Target, a DUF4176 domain-containing protein from Bacillaceae: MKKYLPIGSVVLLKGGEKRIMIYGRQQKELRSDKIWNYIACLYPEGNLSEDYMYLFNQDQIERVYFVGF

Starting binder, a 126-residue nanobody: QVQLQESGGGLVQAGGSLRLSCAASGGTIDDLVVAWFRQAPGKAREFAAGINYDGSSTDYEDSVKGRFTISRDNAKNTMYLQMNSLKPEDTAVYYCAAEFQRLNRTFSKQELYDYWGKGTQVTVSS

Co-folded model of the target and the binder:
Amino acid sequence: MKKYLPIGSVVLLKGGEKRIMIYGRQQKELRSDKIWNYIACLYPEGNLSEDYMYLFNQDQIERVYFVGF
Amino acid sequence: QVQLQESGGGLVQAGGSLRLSCAASGGTIDDLVVAWFRQAPGKAREFAAGINYDGSSTDYEDSVKGRFTISRDNAKNTMYLQMNSLKPEDTAVYYCAAEFQRLNRTFSKQELYDYWGKGTQVTVSS
């Protein structure tokens, strides 16, 4: 069983420049069988818009700045 | 991590067709949004076509709708742009680009794209 980072974790994606904070896990897409490991928003800005709500998987994470509680 | 390389550009007569390829290396495009942008001489770079991570959603700039078709083959780690009924105003450098999947499905915002190819020239003569 894979262990996922807890919500509140702050990470950097490969090739990305901005810190993002995980606020959901095992995110299922509407009308799809796709399950994303994570959904995140910008840190510290928060949920600015759907343009900055990232859907991604574990293998796309470059660095973990903070592991949530 | 992901590196993108365009190919398939060249000189073509108006009314002709051309197929552009964008091969990815150093990582996969399986979970990425991919798109084509183009820059005509003396103009800003603009969106042409985009496609989501599994190919289920696409979008096109109005001036290319019905003539251009974006597609992807995730098994080959490659994206394509089929360009039909080409016009002289389609002359541009064409760039492939990729970004992380966003909750918003708008493909045209070039500032959100993290990976860019070097471009391939398409020239359409009359």
């Amino acid at each position: 069983m894979k262990k996922y980072l807890p919500i509140g974790s702050v990470v950097l994606l490969k090739g990305g420049e901005k810190r993002i904070m995980i606020y959901g896990r095992q995110q299922k897409e509407l009308r799809s069988d796709k399950i994303w490991n994570y959904i995140a928003c910008l840190y510290p800005e928060g949920n600015l818009s759907e343009d900055y709500m990232y859907l991604f998987n574990q293998d796309q994470i470059e660095r973990v700045y903070f592991v949530g509680f | 991590q992901v590196q993108l390389q365009e190919s398939g550009g060249g000189l073509v007569q108006a009314g002709g067709s051309l197929r552009l390829s964008c091969a990815a290396s150093g990582g996969t495009i399986d979970d990425l949004v991919v798109a084509w942008f183009r820059q005509a001489p003396g103009k800003a770079r603009e969106f042409a076509a985009g496609i989501n991570y599994d190919g289920s959603s696409t979008d096109y700039e109005d001036s290319v709708k019905g003539r251009f078709t974006i597609s992807r083959d995730n098994a080959k780690n490659t994206m394509y742009l089929q360009m039909n009924s080409l016009k002289p105003e389609d002359t541009a450098v064409y760039y492939c680009a990729a970004e992380f999947q966003r909750l918003n499905r708008t493909f045209s915002k070039q500032e959100l794209y993290d990976y860019w190819g070097k471009g391939t020239q398409v020239t359409v003569s009359s």

The site consists largely of target loops, together with strand residues such as Leu13, Tyr54 and Leu55. The binder's CDR3 runs along target residues 50 to 55, pairing backbone to backbone with Glu50, Met53 and Leu55, while CDR1 and CDR2 meet the target's Lys34 and Trp36. Numbering is sequential along each chain and follows no antibody scheme.

All structures and binding effects described here are calculated, not measured. Each variant is compared with the reference, the best design so far, which is initially the starting binder.

## Variant 1: Leu103 to Glu

The binder's Leu103, in CDR3, lies against the target's Glu50 and Met53 and shares a backbone hydrogen bond with Met53. With Glu in its place, predicted affinity is essentially unchanged, and the reference stands. Glu103 keeps these contacts, reaches the target's Leu30 and Leu55, and hydrogen-bonds to the Leu30 backbone. The cost of taking a carboxylate out of water may offset those gains.

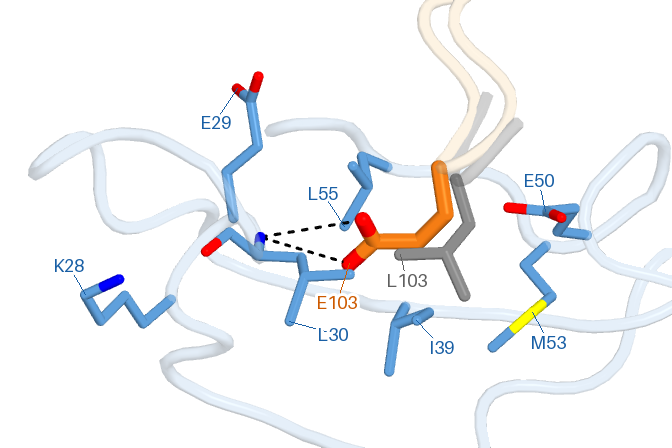
Leu103 to Glu near target Leu30, Glu50 and Met53, with the old side chain gray, the new one orange and target residues blue. Throughout, dashed lines are the polar contacts of just the one model drawn; the description keeps to bonds found in a majority of the models.

## Variant 2: Arg102 to Pro

In CDR3, the binder's Arg102 rests on the target's Asp51 and Tyr54, hydrogen-bonding to the backbone of the first and to the side chain of the second. Pro is predicted to destabilize the complex and is not adopted. The variant cannot be placed reliably, so its contacts are unknown. Proline lacks arginine's reach and hydrogen-bond donors, and either loss could matter.

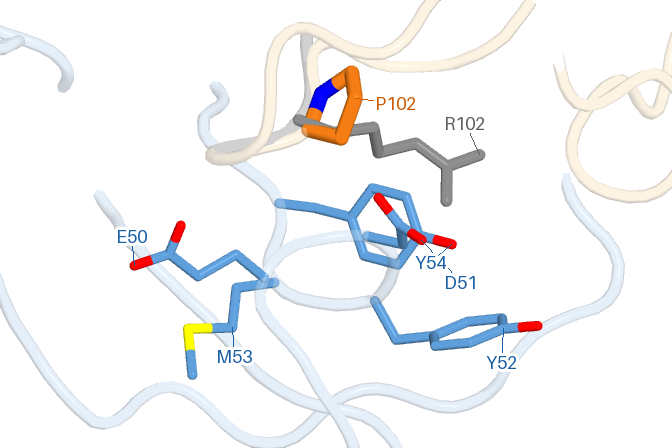
Arg102 to Pro, with target Asp51 and Tyr54.

## Variant 3: Phe100 to His

The binder's Phe100, also in CDR3, touches only the target's Leu13. Predicted affinity is much higher with His, and this variant becomes the reference. His100 keeps Leu13, adds contact with the target's Tyr54 and Gln60, and hydrogen-bonds to Gln60 and the Lys14 backbone. The binder's Arg102 also gains a salt bridge to target Asp51. The imidazole probably suits this spot because it offers a flat packing surface while satisfying polar groups that a phenyl ring cannot.

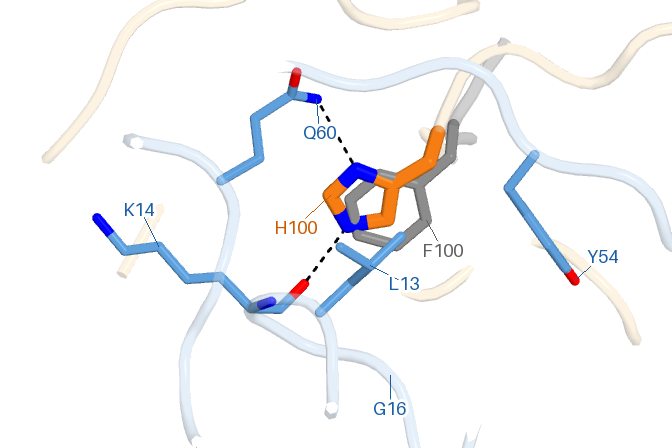
Phe100 to His among target Leu13, Lys14, Tyr54 and Gln60.

## Variant 4: Leu103 to Glu

Now accompanied by His100, the binder's Leu103 still contacts the target's Glu50 and Met53. Substituting Glu leaves predicted affinity about level, so Leu stays. Glu103 again reaches target Leu30 and Leu55, and its backbone hydrogen-bonds to target Arg31. However, the binder's His100 loses its packing with target Tyr54 and Gln60, and Arg102 loses its salt bridge, so gains and losses may cancel.

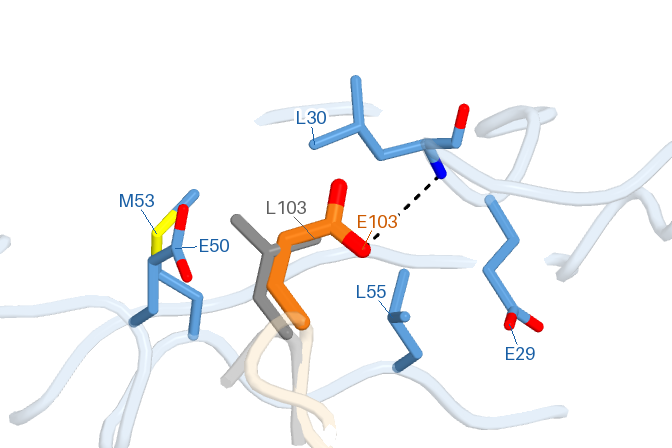
Leu103 to Glu beside target Leu30, Glu50, Met53 and Leu55.

## Variant 5: Asp31 to Glu

The binder's Asp31, in CDR1, forms a salt bridge with the target's Lys34, touches Trp36 and hydrogen-bonds to Asn57, close to the like charge of Asp59. Lengthening it to Glu has no appreciable effect on predicted affinity, and the reference is retained. Glu31 gives up the salt bridge, keeps the other interactions and adds contact with target Gln60. That particular ion pair therefore seems dispensable.

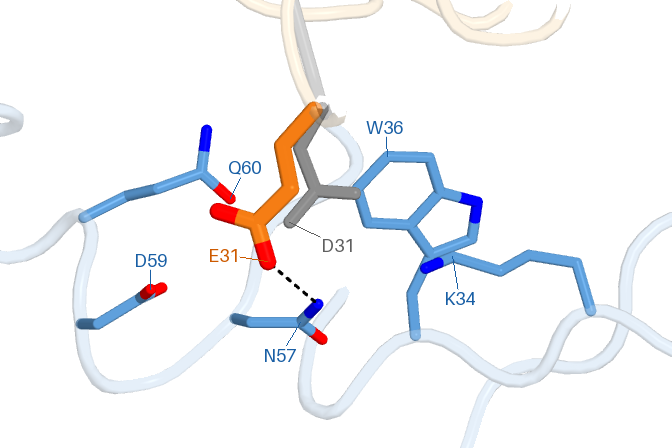
Asp31 to Glu, with target Lys34, Trp36, Asn57, Asp59 and Gln60.

## Variant 6: Asp54 to Tyr

In CDR2, the binder's Asp54 only grazes the target's Ser32. Predicted affinity is lower with Tyr, which is set aside. The new ring finds no lasting partner on the target, and the contacts do not explain the decline. Asp may help to shape its own loop, or its charge may complement the basic target residues in this region.

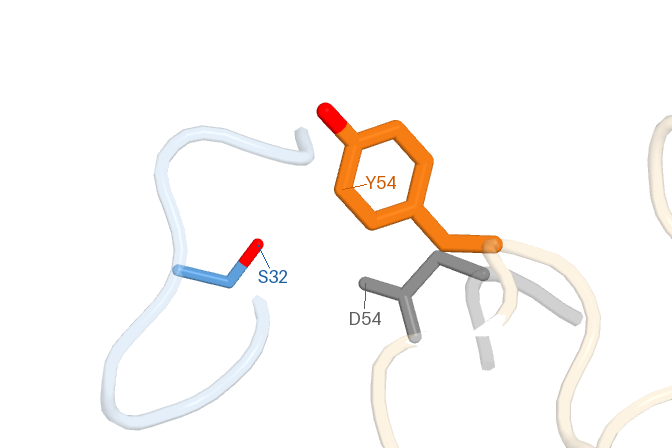
Asp54 to Tyr near target Ser32.

## Variant 7: Arg102 to Ser

In the current reference, the binder's Arg102 forms a salt bridge with the target's Asp51 and lies against Tyr54. Ser is predicted to destabilize the complex greatly, so Arg remains. Ser102 only brushes the target segment from Glu50 to Leu55, and extra contacts made by the binder's Leu103 do not compensate. A short, neutral side chain probably can neither cover the tyrosine nor complement the acidic loop.

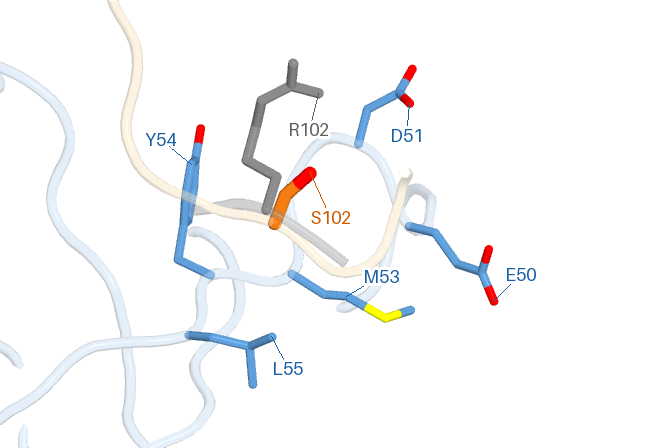
Arg102 to Ser, with target Glu50, Asp51, Met53, Tyr54 and Leu55.

## Variant 8: Arg102 to Trp

The same binder arginine, which engages target Asp51 and Tyr54, is exchanged for a large aromatic residue. Predicted affinity is far lower, and the reference is unchanged. No dependable binding geometry emerges for this variant. Taken with Pro and Ser, the result suggests that bulk alone is insufficient and that the position needs arginine's combination of length, flexibility and positively charged donors.

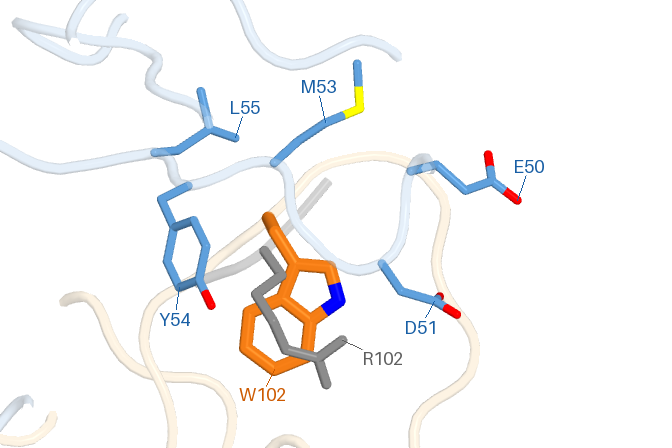
Arg102 to Trp beside target Asp51, Met53 and Tyr54.

## Variant 9: Asp114 to Tyr

Near the end of CDR3, the binder's Asp114 sits against the target's Gly15. The substitution to Tyr is predicted to destabilize the complex and is dropped. Tyr114 covers both Gly15 and Gly16 of the target, but the binder's Tyr115 loses a hydrogen bond to the Gly15 backbone, and Arg102 loses its salt bridge. The ring may gain surface at the expense of its neighbors' alignment.

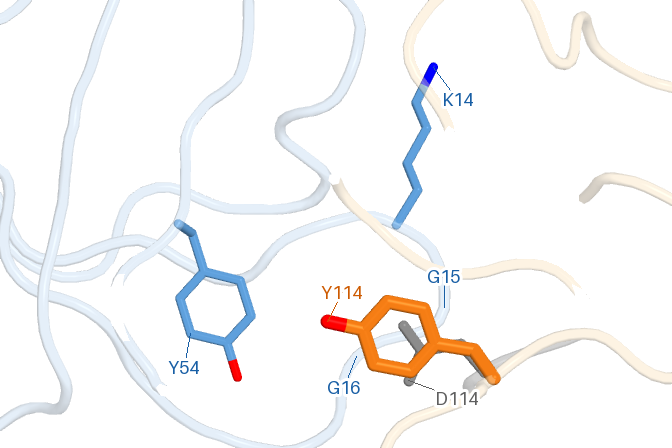
Asp114 to Tyr at the target loop of Lys14, Gly15 and Gly16.

## Variant 10: Tyr53 to Leu

The binder's Tyr53, in CDR2, packs against the target's Glu29, Lys34 and Trp36 and hydrogen-bonds to Glu29. With Leu, predicted affinity is lower, so Tyr is kept. Leu53 still meets Lys34 and Trp36 but no longer reaches Glu29. The smaller aliphatic side chain probably fills this surface less well than an aromatic ring.

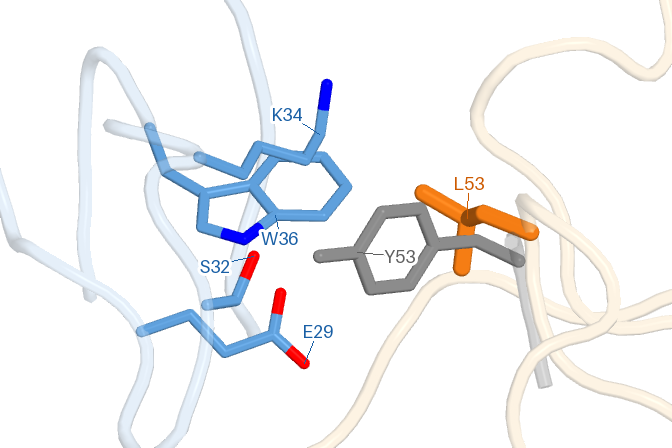
Tyr53 to Leu, with target Glu29, Lys34 and Trp36.

## Variant 11: Glu99 to Arg

At the base of CDR3, the binder's Glu99 has no persistent contact with the target. Reversing its charge with Arg is predicted to stabilize the complex, and the variant becomes the reference.

Arg99 makes no steady contact either, so the effect appears indirect. The binder's Gln101 gains a hydrogen bond to target Glu29, Leu103 gains a backbone hydrogen bond with target Glu50, and Gln1 touches target Lys14. Meanwhile the binder's Arg102 loses its salt bridge, and His100 its contact with target Tyr54. Arg99 may adjust the loop's conformation or improve long-range attraction to the target's acidic residues.

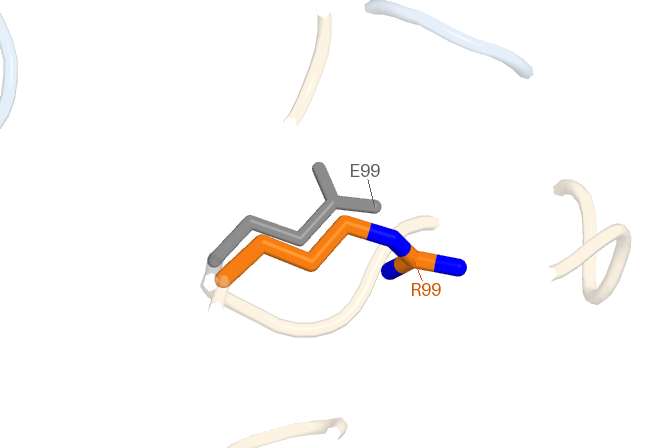
Glu99 to Arg, with no target residue near enough to be drawn.

## Variant 12: Tyr115 to Ser

The binder's Tyr115, in CDR3, lies on the target's Gly15 and hydrogen-bonds to the Lys14 backbone. Predicted affinity is much the same with Ser, and the reference holds. Ser115 has no stable target contact, although the binder's Gln1 now touches Gly15. The tyrosine's interactions seem to contribute little overall, or to be easily replaced.

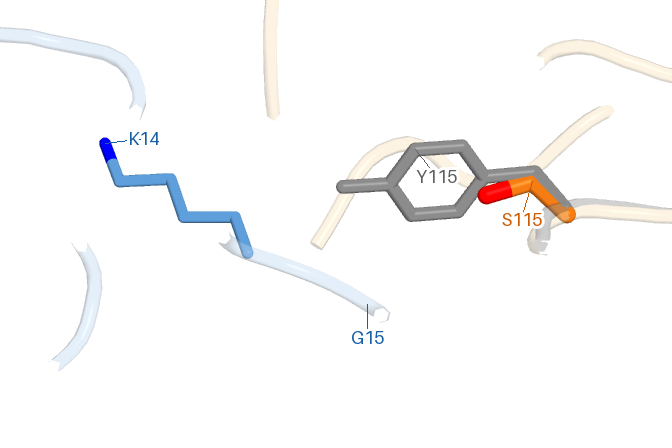
Tyr115 to Ser near target Lys14 and Gly15.

## Variant 13: Tyr53 to Trp

The binder's Tyr53 still spans target Glu29, Lys34 and Trp36, with a hydrogen bond to Glu29. Trp is predicted neither to stabilize nor to destabilize the complex appreciably, and Tyr stays. Trp53 packs against all three residues, but Glu29 loses its hydrogen bonds from both this position and the binder's Gln101. Set beside the Leu result, this suggests that aromatic coverage matters more than the hydroxyl.

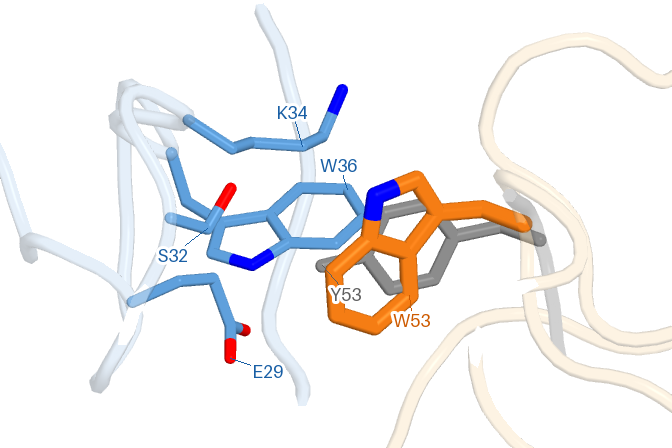
Tyr53 to Trp against target Glu29, Lys34 and Trp36.

## Variant 14: Leu103 to Ser

The binder's Leu103 now both packs against and shares backbone hydrogen bonds with target Glu50 and Met53. Shortening it to Ser leaves predicted affinity about where it was, and the substitution is not carried forward. Ser103 preserves all these interactions, which suggests that leucine's hydrophobic bulk adds little to the main-chain pairing.

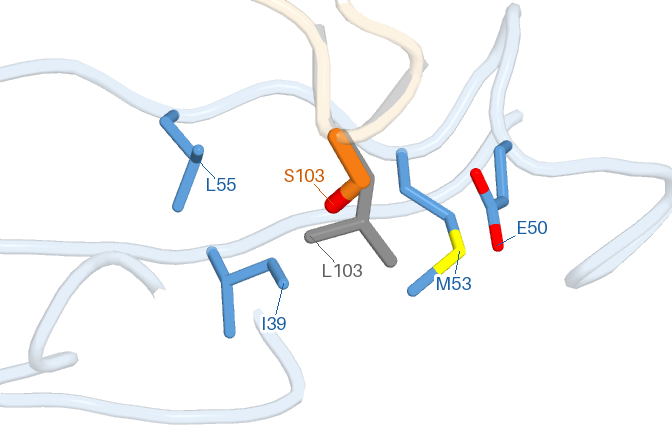
Leu103 to Ser, with target Ile39, Glu50, Met53 and Leu55.

## Variant 15: His100 to Phe

The binder's His100 contacts the target's Leu13 and Gln60 and hydrogen-bonds to Gln60 and the Lys14 backbone. Restoring the original Phe is predicted to destabilize the complex, so His remains. Phe100 packs against the same two residues but makes neither hydrogen bond. This supports the inference that histidine's advantage lies in its ring nitrogens.

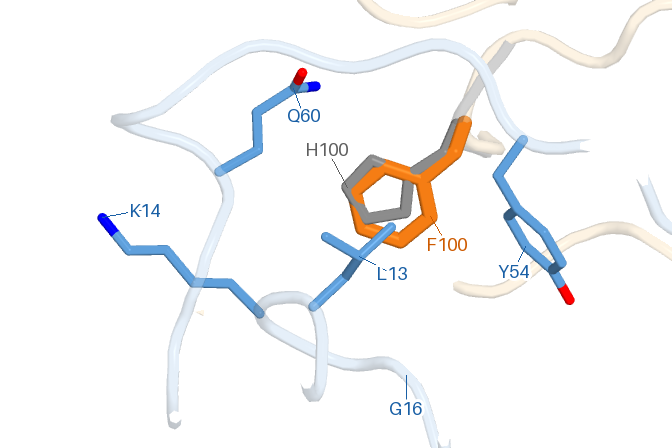
His100 to Phe among target Leu13, Lys14 and Gln60.

## Variant 16: Leu103 to Glu

The binder's Leu103, paired with target Glu50 and Met53, is replaced by Glu with both Arg99 and His100 present. Predicted affinity is higher, and this variant becomes the reference. Glu103 keeps both backbone pairings, extends to the target's Glu29, Leu30 and Leu55, and hydrogen-bonds to the Leu30 backbone, while its own backbone bonds to target Arg31. The binder's Arg102 also hydrogen-bonds to target Tyr54.

The same substitution makes no clear difference in the two backgrounds lacking Arg99, despite many similar contacts. Arg99 may position the loop favorably or offset the added negative charge, but the contacts do not settle the mechanism.

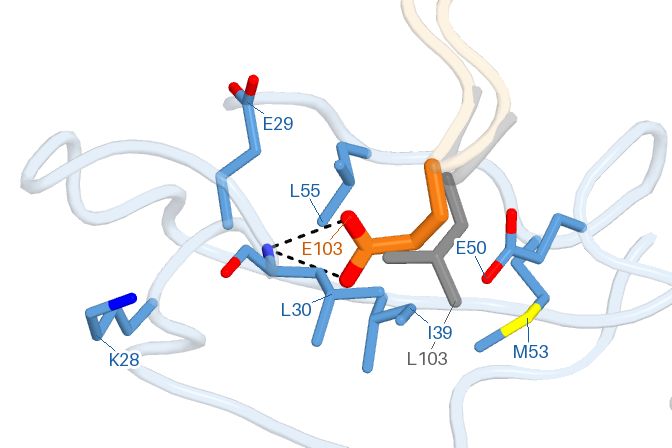
Leu103 to Glu, with target Glu29, Leu30, Glu50, Met53 and Leu55.

## The resulting design

The best design overall carries Glu99 to Arg, Phe100 to His and Leu103 to Glu. Its predicted affinity is much higher than that of the starting binder, and its interface is modelled with confidence.

Final sequence: QVQLQESGGGLVQAGGSLRLSCAASGGTIDDLVVAWFRQAPGKAREFAAGINYDGSSTDYEDSVKGRFTISRDNAKNTMYLQMNSLKPEDTAVYYCAARHQRENRTFSKQELYDYWGKGTQVTVSS

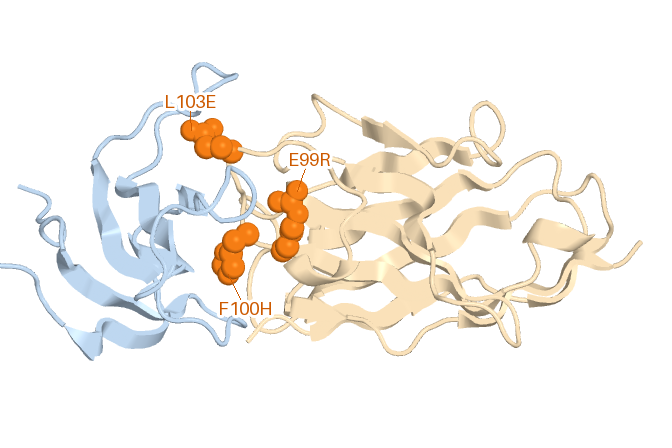
The whole final complex, with the target pale blue, the binder pale orange and the side chains that differ from the start as orange spheres.

## What the target favors

The predictions favor a CDR3 that pairs its backbone with the target's Glu50, Met53 and Leu55. Binder position 100 does best with His, which packs against target Leu13 and hydrogen-bonds to Gln60 and the Lys14 backbone. Position 102 calls for Arg against target Asp51 and Tyr54. Arg at 99 helps without steady contact, and in its presence Glu at 103 is preferred, reaching the target's Leu30 backbone. Position 53 favors an aromatic ring, Tyr or Trp, across target Glu29, Lys34 and Trp36.

The binder's Gln101, Asn104, Arg105, Lys109 and Leu112 also contact the target, though their preferences are untested. Position 31 accepts either acidic residue, and 115 tolerates Ser. The predictions advise against Pro, Ser or Trp at 102, Phe at 100, Leu at 53, and Tyr in place of the binder's Asp54 or Asp114.